# Designing a minibinder against an IS256 family transposase

The target was an IS256 family transposase from Bacteroidales, of the variant Zn-binding type, and the sequence used may represent a single domain of it. The site was a mostly helical surface with an adjoining strand region, rich in arginine and lysine and dotted with aromatic side chains.

Target sequence: MDTTYWGLGFGLMIIKDTFRNKILWYKFVRNETVAAYCEGIDWLRSQGFTIYGIVCDGMRGLFKESRQYRLQMCQFHMIQIVRRHLTTTPELEASRELLHLAYSLSKIPESEFRAVLRDWHDKWQKFLSEKTVQSDGKSHFKHPRTRAAYNSIRYYLPWLWTCERYPDLHIPNTNSAIESLNQRLKTLLRNHSGISKERRKKLLAEFIATNY

Starting 71-residue minibinder: RVYSMEEYFENPDSFIIAEENEYGDVAIGLESPDGDVQYEFVDELDEEILKRLEEKGVLKNGEYIPDLLKR

Predicted structure:
Amino acid sequence: MDTTYWGLGFGLMIIKDTFRNKILWYKFVRNETVAAYCEGIDWLRSQGFTIYGIVCDGMRGLFKESRQYRLQMCQFHMIQIVRRHLTTTPELEASRELLHLAYSLSKIPESEFRAVLRDWHDKWQKFLSEKTVQSDGKSHFKHPRTRAAYNSIRYYLPWLWTCERYPDLHIPNTNSAIESLNQRLKTLLRNHSGISKERRKKLLAEFIATNY
Amino acid sequence: RVYSMEEYFENPDSFIIAEENEYGDVAIGLESPDGDVQYEFVDELDEEILKRLEEKGVLKNGEYIPDLLKR
């Protein structure tokens, strides 16, 4: 599941079947919400679909509200979250090592990743705990970007290898099919720049109906 | 962007939820005004921050308080 935005108050939420390359449900939204994704999942169940697993982005609350399903955190979204916190070219050694570790998510099994992450955290835990006093006279963590990146990995860790735990269900480790779709949709709109919001919705809906 | 803990404490709309993961770890989700979520884990916060989280009603005795942090 994923959402792509093309301006203030214009987004497209998508639920796609990874096995059949079919868009099962979509909704144009102002803002992505957990309730809207739950509506889509409930609608699919009412249509007779059996949900074996859900690959999703890191939308807060979705993992809590959807605990009855086998949830896979998209490993590429995890990498993007880490990059957003650290930047793409971090200068600090701890941050560079963490970014390199994040890029290994799709390349190594859970047990190996957990061991390397634990070793990284043991090496840098004092660095992460460092504080500084700012102009307000209060103590702040000195390296908040590195903390945020590590804690995001730690938060999603229970869902990053659901695909490994249920190998017979063939749950993908990433949303790569949706990312490819989103790129195609962006290209379509770029080739039709300057059209109204309502015409963009119509164009996107026609593209989806024709190709998915 | 990454926000400081003080920025979160000073903004009444920033704190969202304490959650327990499948491993029993308690995480605090910190949502910024631009919609990004940062996480902090209770076992890696100092006592001063933990006391402030309890004052905000996010934690009780170092544990999260379900349903008290709904946005």
């Amino acid at each position: 599941m994923d959402t792509t935005y093309w301006g203030l108050g214009f987004g497209l939420m998508i639920i796609k079947d990874t096995f059949r390359n079919k868009i099962l449900w979509y909704k144009f939204v102002r803002n992505e919400t957990v309730a809207a994704y739950c509506e889509g999942i409930d609608w699919l169940r009412s249509q007779g679909f059996t949900i074996y697993g859900i690959v999703c982005d890191g939308m807060r609350g979705l993992f809590k509200e959807s605990r009855q399903y086998r949830l896979q955190m998209c490993q590429f979204h995890m990498i993007q979250i880490v990059r957003r916190h650290l930047t793409t070219t971090p200068e600090l050694e701890a941050s560079r090592e963490l970014l390199h570790l994040a890029y290994s998510l799709s390349k190594i099994p859970e047990s190996e990743f957990r061991a390397v992450l634990r070793d990284w955290h043991d090496k840098w835990q004092k660095f992460l705990s460092e504080k500084t006093v700012q102009s307000d006279g209060k103590s702040h963590f000195k390296h908040p970007r590195t903390r945020a990146a590590y804690n995001s990995i730690r938060y999603y860790l229970p869902w990053l290898w659901t695909c490994e735990r249920y190998p017979d269900l063939h749950i993908p480790n990433t949303n790569s099919a949706i990312e490819s779709l989103n790129q195609r949709l962006k290209t379509l709109l770029r080739n039709h720049s300057g059209i109204s919001k309502e015409r963009r919705k119509k164009l996107l809906a026609e593209f989806i109906a024709t190709n998915y | 962007r990454v926000y400081s803990m003080e920025e979160y404490f000073e903004n009444p709309d920033s704190f969202i939820i304490a959650e327990e993961n499948e491993y029993g770890d308690v995480a605090i989700g910190l949502e910024s005004p631009d919609g990004d979520v940062q996480y902090e884990f209770v076992d890696e916060l100092d006592e001063e921050i933990l006391k402030r989280l309890e004052e905000k009603g996010v934690l009780k005795n170092g544990e999260y308080i379900p349903d008290l942090l709904k946005r």

All structures and outcomes described here came from computational prediction of the complex, and none was confirmed by experiment. Each variant was made from the best design so far, the incumbent, and compared with it. Replacements always refer to the binder.

## The binder's sheet and its N-terminal loop

The first variant carried F41V, in the binder's third strand, where Phe41 lay against the target's Asn151, Arg154 and Tyr155. It was predicted to bind far worse, so the starting design stayed. No reliable binding pose emerged. A short, branched valine probably could not cover the surface that the flat phenyl ring had spanned.

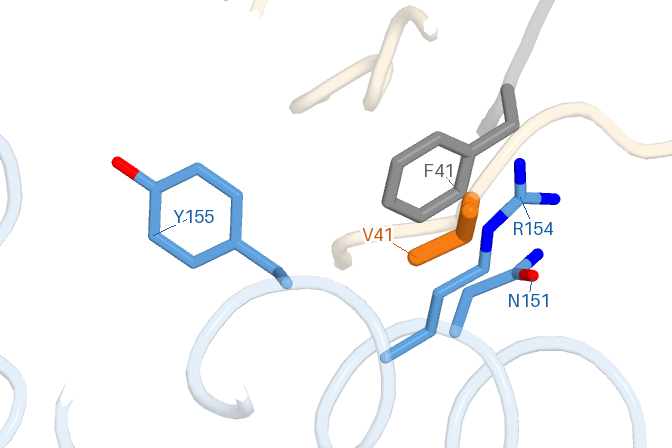
F41V laid onto the earlier pose, with the old side chain in gray, the new one in orange and target residues Asn151, Arg154 and Tyr155 in blue. Each close-up shows one of several predicted models, with close polar atoms joined by dashes; some don't hold up in repeat predictions, and the text doesn't count them.

In S4T/E22V, one replacement fell on loop residue Ser4, which grazed the target's His140, and the other on Glu22 in the first strand, which rested on the target's Pro158. The pair was predicted to improve binding and became the incumbent. Thr4 now sat against His140, while Val22 kept the Pro158 contact. Threonine's extra methyl group may have filled a gap, and valine is a natural partner for a nonpolar proline ring, but neither replacement was tested alone.

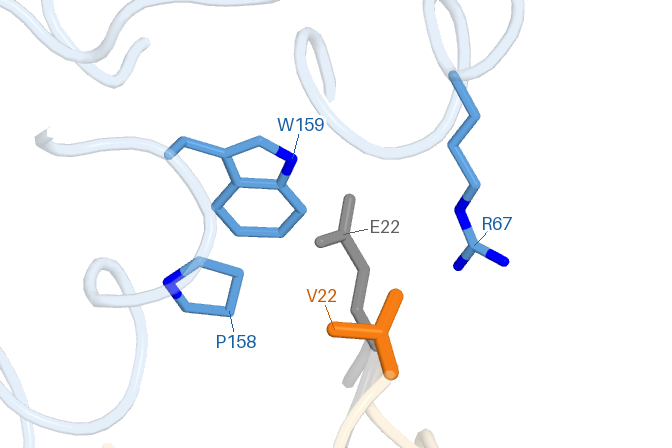
E22V with target residues Arg67, Pro158 and Trp159.

Next, T4H/F41E changed the new threonine beside the target's His140, along with the phenylalanine on the target's Asn151, Arg154 and Tyr155. This was expected to hurt greatly, and the binder could not be placed with confidence. Glutamate might seem a good match for Arg154, but charge apparently could not stand in for the ring's packing. The histidine's share of the damage remained unknown.

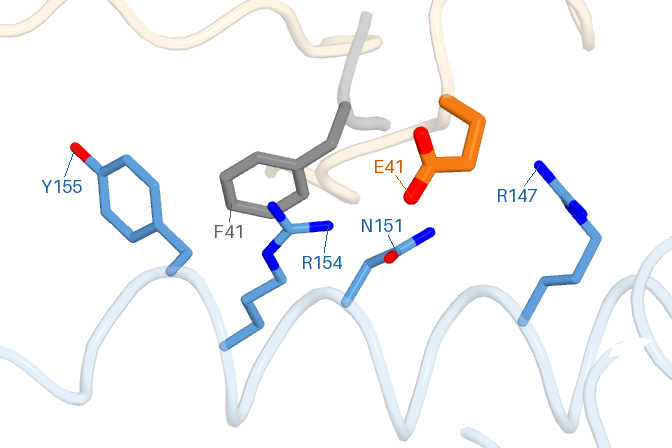
F41E laid onto the earlier pose, among target residues Arg147, Asn151, Arg154 and Tyr155.

F41D put an acid in place of that same ring, with no accompanying change. The variant was predicted to bind far worse and had no dependable pose. With both a small hydrophobic residue and an acid faring badly alone, the likeliest reading was that the target's Asn151, Arg154 and Tyr155 called for a broad side chain to lie across them.

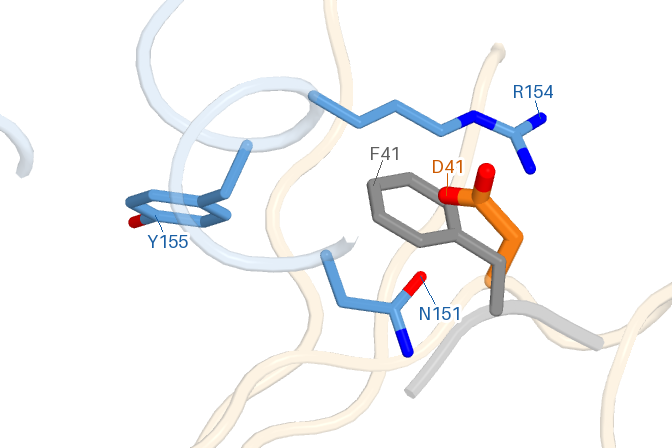
F41D overlaid on the earlier pose beside target residues Asn151, Arg154 and Tyr155.

## Around the target's Arg60, Pro158 and Phe141

E31S/E55D altered the binder's Glu31, which leaned on the target's Arg60 from the second strand and formed a salt bridge with it, and Glu55, a second-helix residue with no lasting target contact. Together they were predicted to impair binding. Neither new residue held a contact. Elsewhere, binder Asp36 settled against target Arg84 and binder Glu44 paired with target Arg154, while binder Glu40 lost its hydrogen bond to target Asn151. The missing Arg60 bridge was the plausible cause, although aspartate, a poorer helix former than glutamate, may have contributed at position 55.

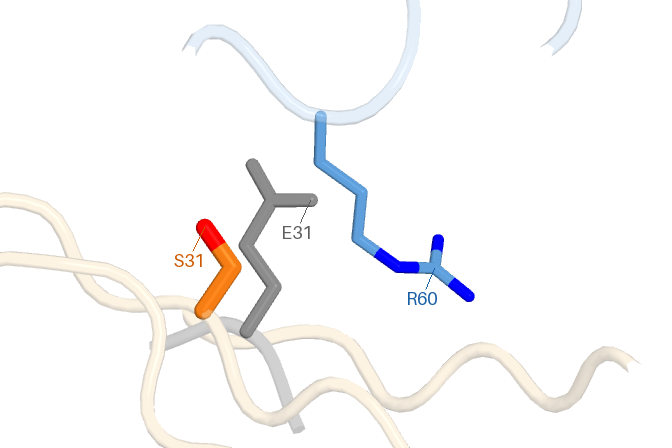
E31S next to the target's Arg60.

V22I added a carbon to the valine resting on the target's Pro158. Predicted binding was essentially unchanged, and the incumbent kept Val22. Isoleucine touched the same proline, suggesting that the extra bulk found nothing more to do.

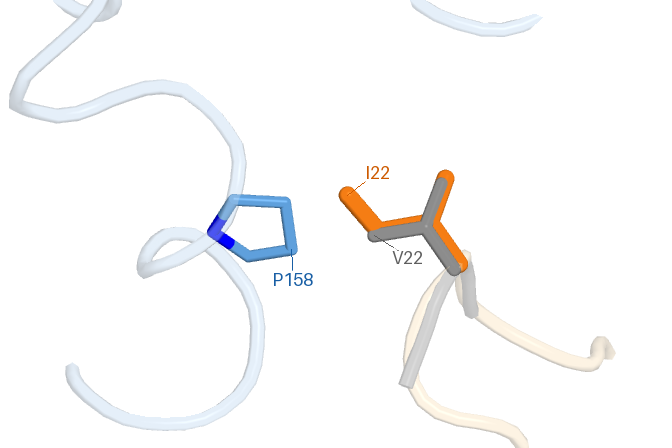
V22I next to the target's Pro158.

The reverse exchange, I49V, shortened a second-helix isoleucine that lay against the target's Phe141. This variant was predicted to bind worse. Val49 made no persistent contact, and the salt bridge from binder Glu10 to target Lys138 also disappeared. Nonpolar packing works only at close range, so losing one carbon probably put the ring out of reach.

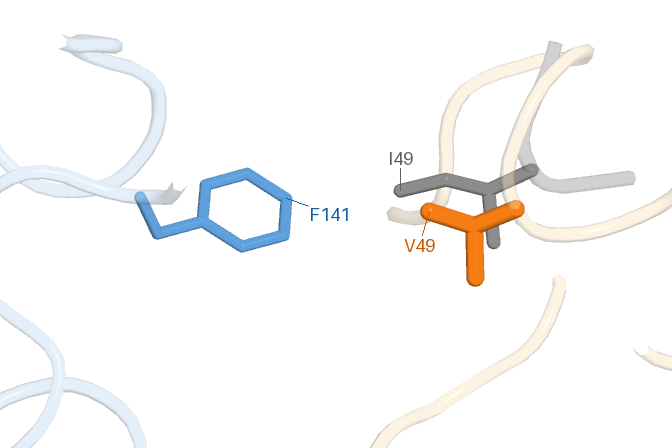
I49V with the target's Phe141.

E31K reversed the charge of the glutamate paired with the target's Arg60. The replacement was expected to hurt. Lys31 found no stable partner, as would be natural for a positive side chain beside arginine. Binder Gln38 gained packing with target Ala148, and binder Glu44 bridged to target Arg154, but binder Glu10 lost its bridge to target Lys138 and binder Tyr39 its packing on target Asn151. Both variants at position 31 had given up the Arg60 contact, which made that the simplest shared explanation.

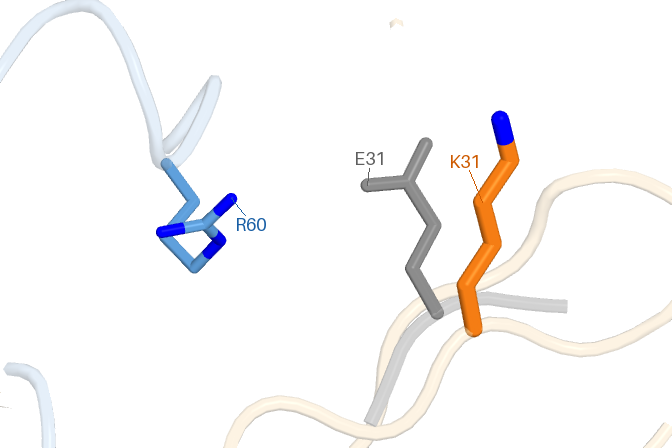
E31K with the target's Arg60.

## The third strand and the binder's loops

F41Y/D46V added a hydroxyl to the ring on the target's Asn151, Arg154 and Tyr155, and removed the loop aspartate that formed a salt bridge with the target's Lys131. The combination was predicted to impair binding severely, and it yielded no trustworthy pose. The hydroxyl may have fitted poorly, the salt bridge may have mattered, or both, so tyrosine itself could not be ruled out.

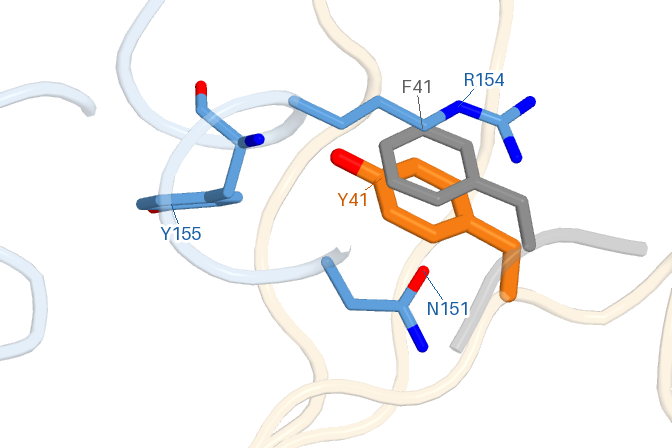
F41Y among target residues Asn151, Arg154 and Tyr155.

E40S/D43V replaced the acids on either side of the binder's Phe41. Glu40 had a salt bridge to the target's Arg147 and a hydrogen bond to its Asn151, while Asp43 paired with its Arg154. The variant was predicted to bind far worse. Its placement was uncertain, but removing negative charges opposite these arginines was a likely cause.

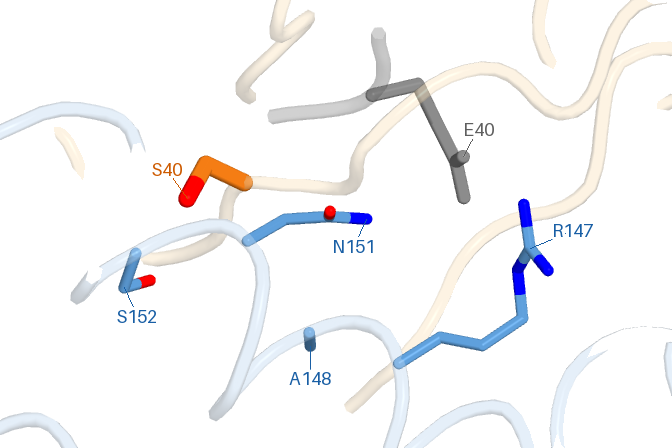
E40S laid onto the earlier pose, with target residues Arg147, Ala148, Asn151 and Ser152.

E40S then appeared alone, changing only the glutamate that reached the target's Arg147 and Asn151. Even this was expected to hurt badly. Ser40 merely brushed Asn151 and had no bridge to Arg147. Binder Glu44 picked up target Arg154, but binder Glu6 and Glu10 lost contacts with target Lys138, and binder Leu45 came off target Phe141. Glutamate's length and charge seemed to help seat the wider interface, and their loss could have accounted for the previous result without D43V.

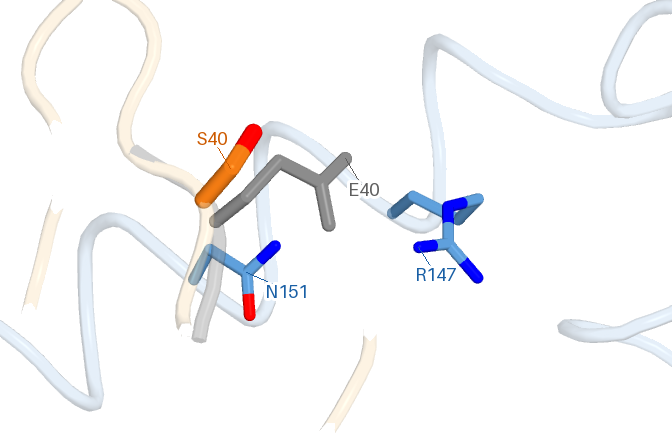
E40S with target residues Arg147 and Asn151.

F41D/E44D combined the earlier aspartate at the ring position with a shortening of Glu44, which hydrogen-bonded to the target's His121 and had a backbone hydrogen bond with its Arg147. The pair was predicted to bind far worse, with no convincing pose. Since F41D had done the same alone, this revealed little about Asp44.

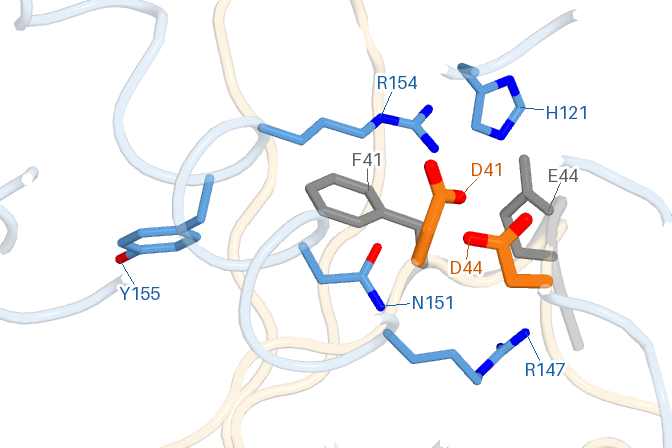
F41D/E44D overlaid on the earlier pose, with target residues His121, Arg147, Asn151, Arg154 and Tyr155.

With E40W/D43W, tryptophans replaced the acids paired with the target's Arg147 and Arg154. This was predicted to impair binding heavily, and the complex had no well-defined arrangement. Tryptophan can stack against arginine, but here the large neutral rings apparently could not substitute for the charges, and they may also have crowded the site.

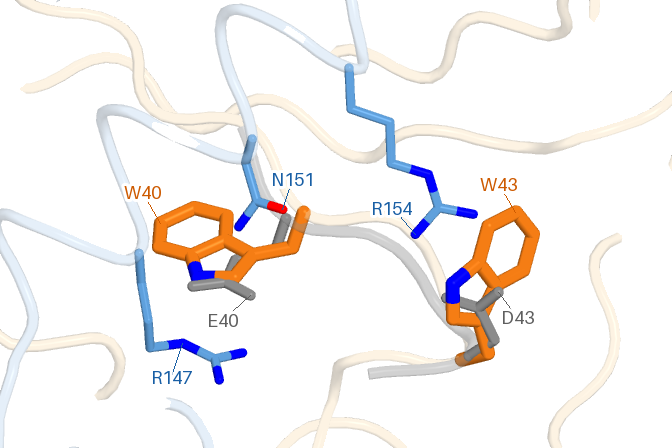
E40W/D43W laid onto the earlier pose near target residues Arg147, Asn151 and Arg154.

Y23V/D46L involved two binder loops. Tyr23 lay against the target's Arg114 and Pro158 and hydrogen-bonded to that arginine, while Asp46 bridged to the target's Lys131. The replacements were expected to hurt a great deal, and no pose was firm enough to inspect. Both variants lacking Asp46 had fared badly, which hinted that its charge mattered, but each had also changed an aromatic contact.

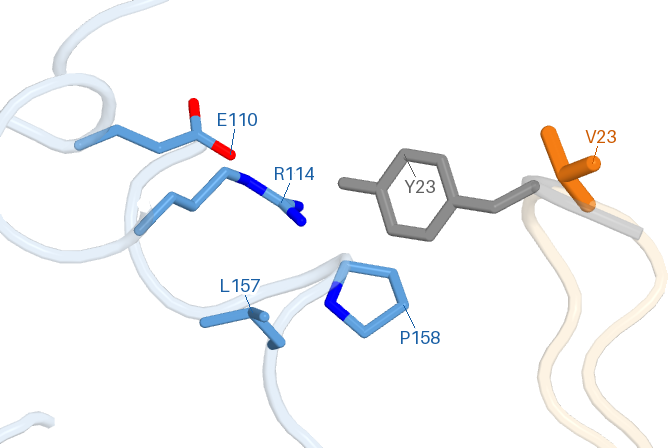
Y23V with target residues Glu110, Arg114, Leu157 and Pro158.

## The sheet face opposite the target's Arg60

V37S put a small polar residue in the third strand, where the incumbent's valine only skimmed the target's Arg60 and His85. It was expected to make little difference, and Val37 was retained. Serine made the same glancing contacts, and binder Glu44 gained a bridge to target Arg154. The valine had probably contributed little to the interface.

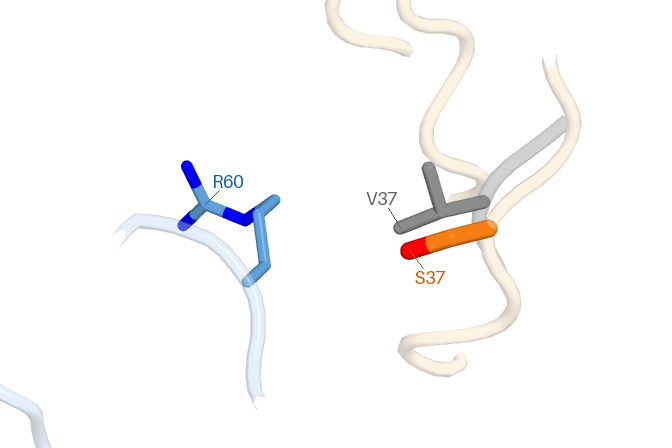
V37S beside the target's Arg60.

G29V added a side chain in the second strand, where glycine had no regular contact with the target. This variant was predicted to bind better and became the incumbent. Val29 packed against the target's Arg60, and binder Glu20 gained salt bridges to the target's Arg60 and Arg67 as well as packing on its Lys64. In exchange, binder Glu19 lost its contacts with target Tyr155, and binder Val22 left target Pro158. Valine may have filled space along the arginine and steadied the sheet, since it favors strands far more than glycine does.

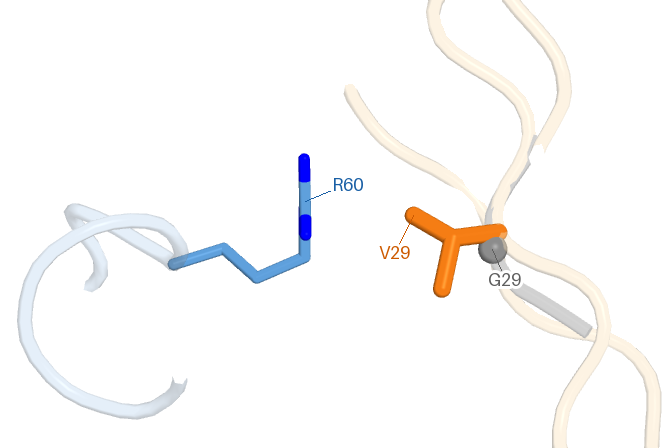
G29V beside the target's Arg60.

## The interface as a whole

The best design carried S4T/E22V/G29V. It had a confidently modelled interface and was predicted to bind far better than the starting design.

Final sequence: RVYTMEEYFENPDSFIIAEENVYGDVAIVLESPDGDVQYEFVDELDEEILKRLEEKGVLKNGEYIPDLLKR

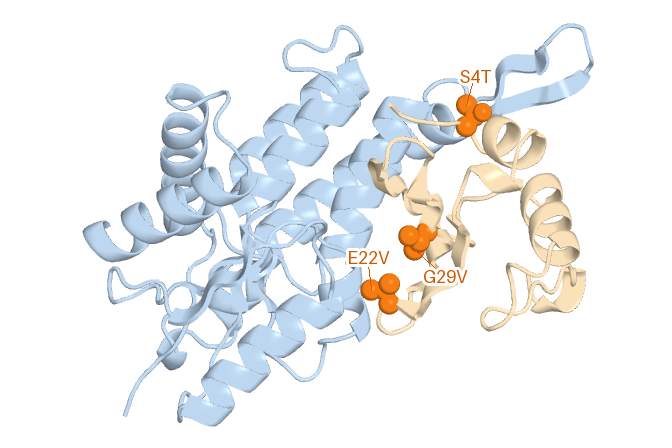
The final complex, with the target in pale blue, the binder in pale orange and the side chains changed by S4T/E22V/G29V as orange spheres.

The predictions favored a binder anchored by its third strand, with phenylalanine at position 41 across the target's Asn151, Arg154 and Tyr155, and glutamate at 40 reaching its Arg147. They were also consistent with keeping binder Asp43 and Asp46 opposite target Arg154 and Lys131, although neither was changed alone. Binder Glu31 was preferred when tested, but its bridge to target Arg60 was no longer among the final contacts.

Around that anchor, the predictions favored branched side chains on the binder: valine at 29 against target Arg60, isoleucine at 49 to reach target Phe141, and threonine at 4 together with valine at 22, where isoleucine did about as well. Position 37 tolerated serine. The changes to avoid were swapping the ring at 41 for a small or acidic residue, removing the acid at 40, shortening the side chain at 49, and placing a positive charge at 31 opposite the target's Arg60.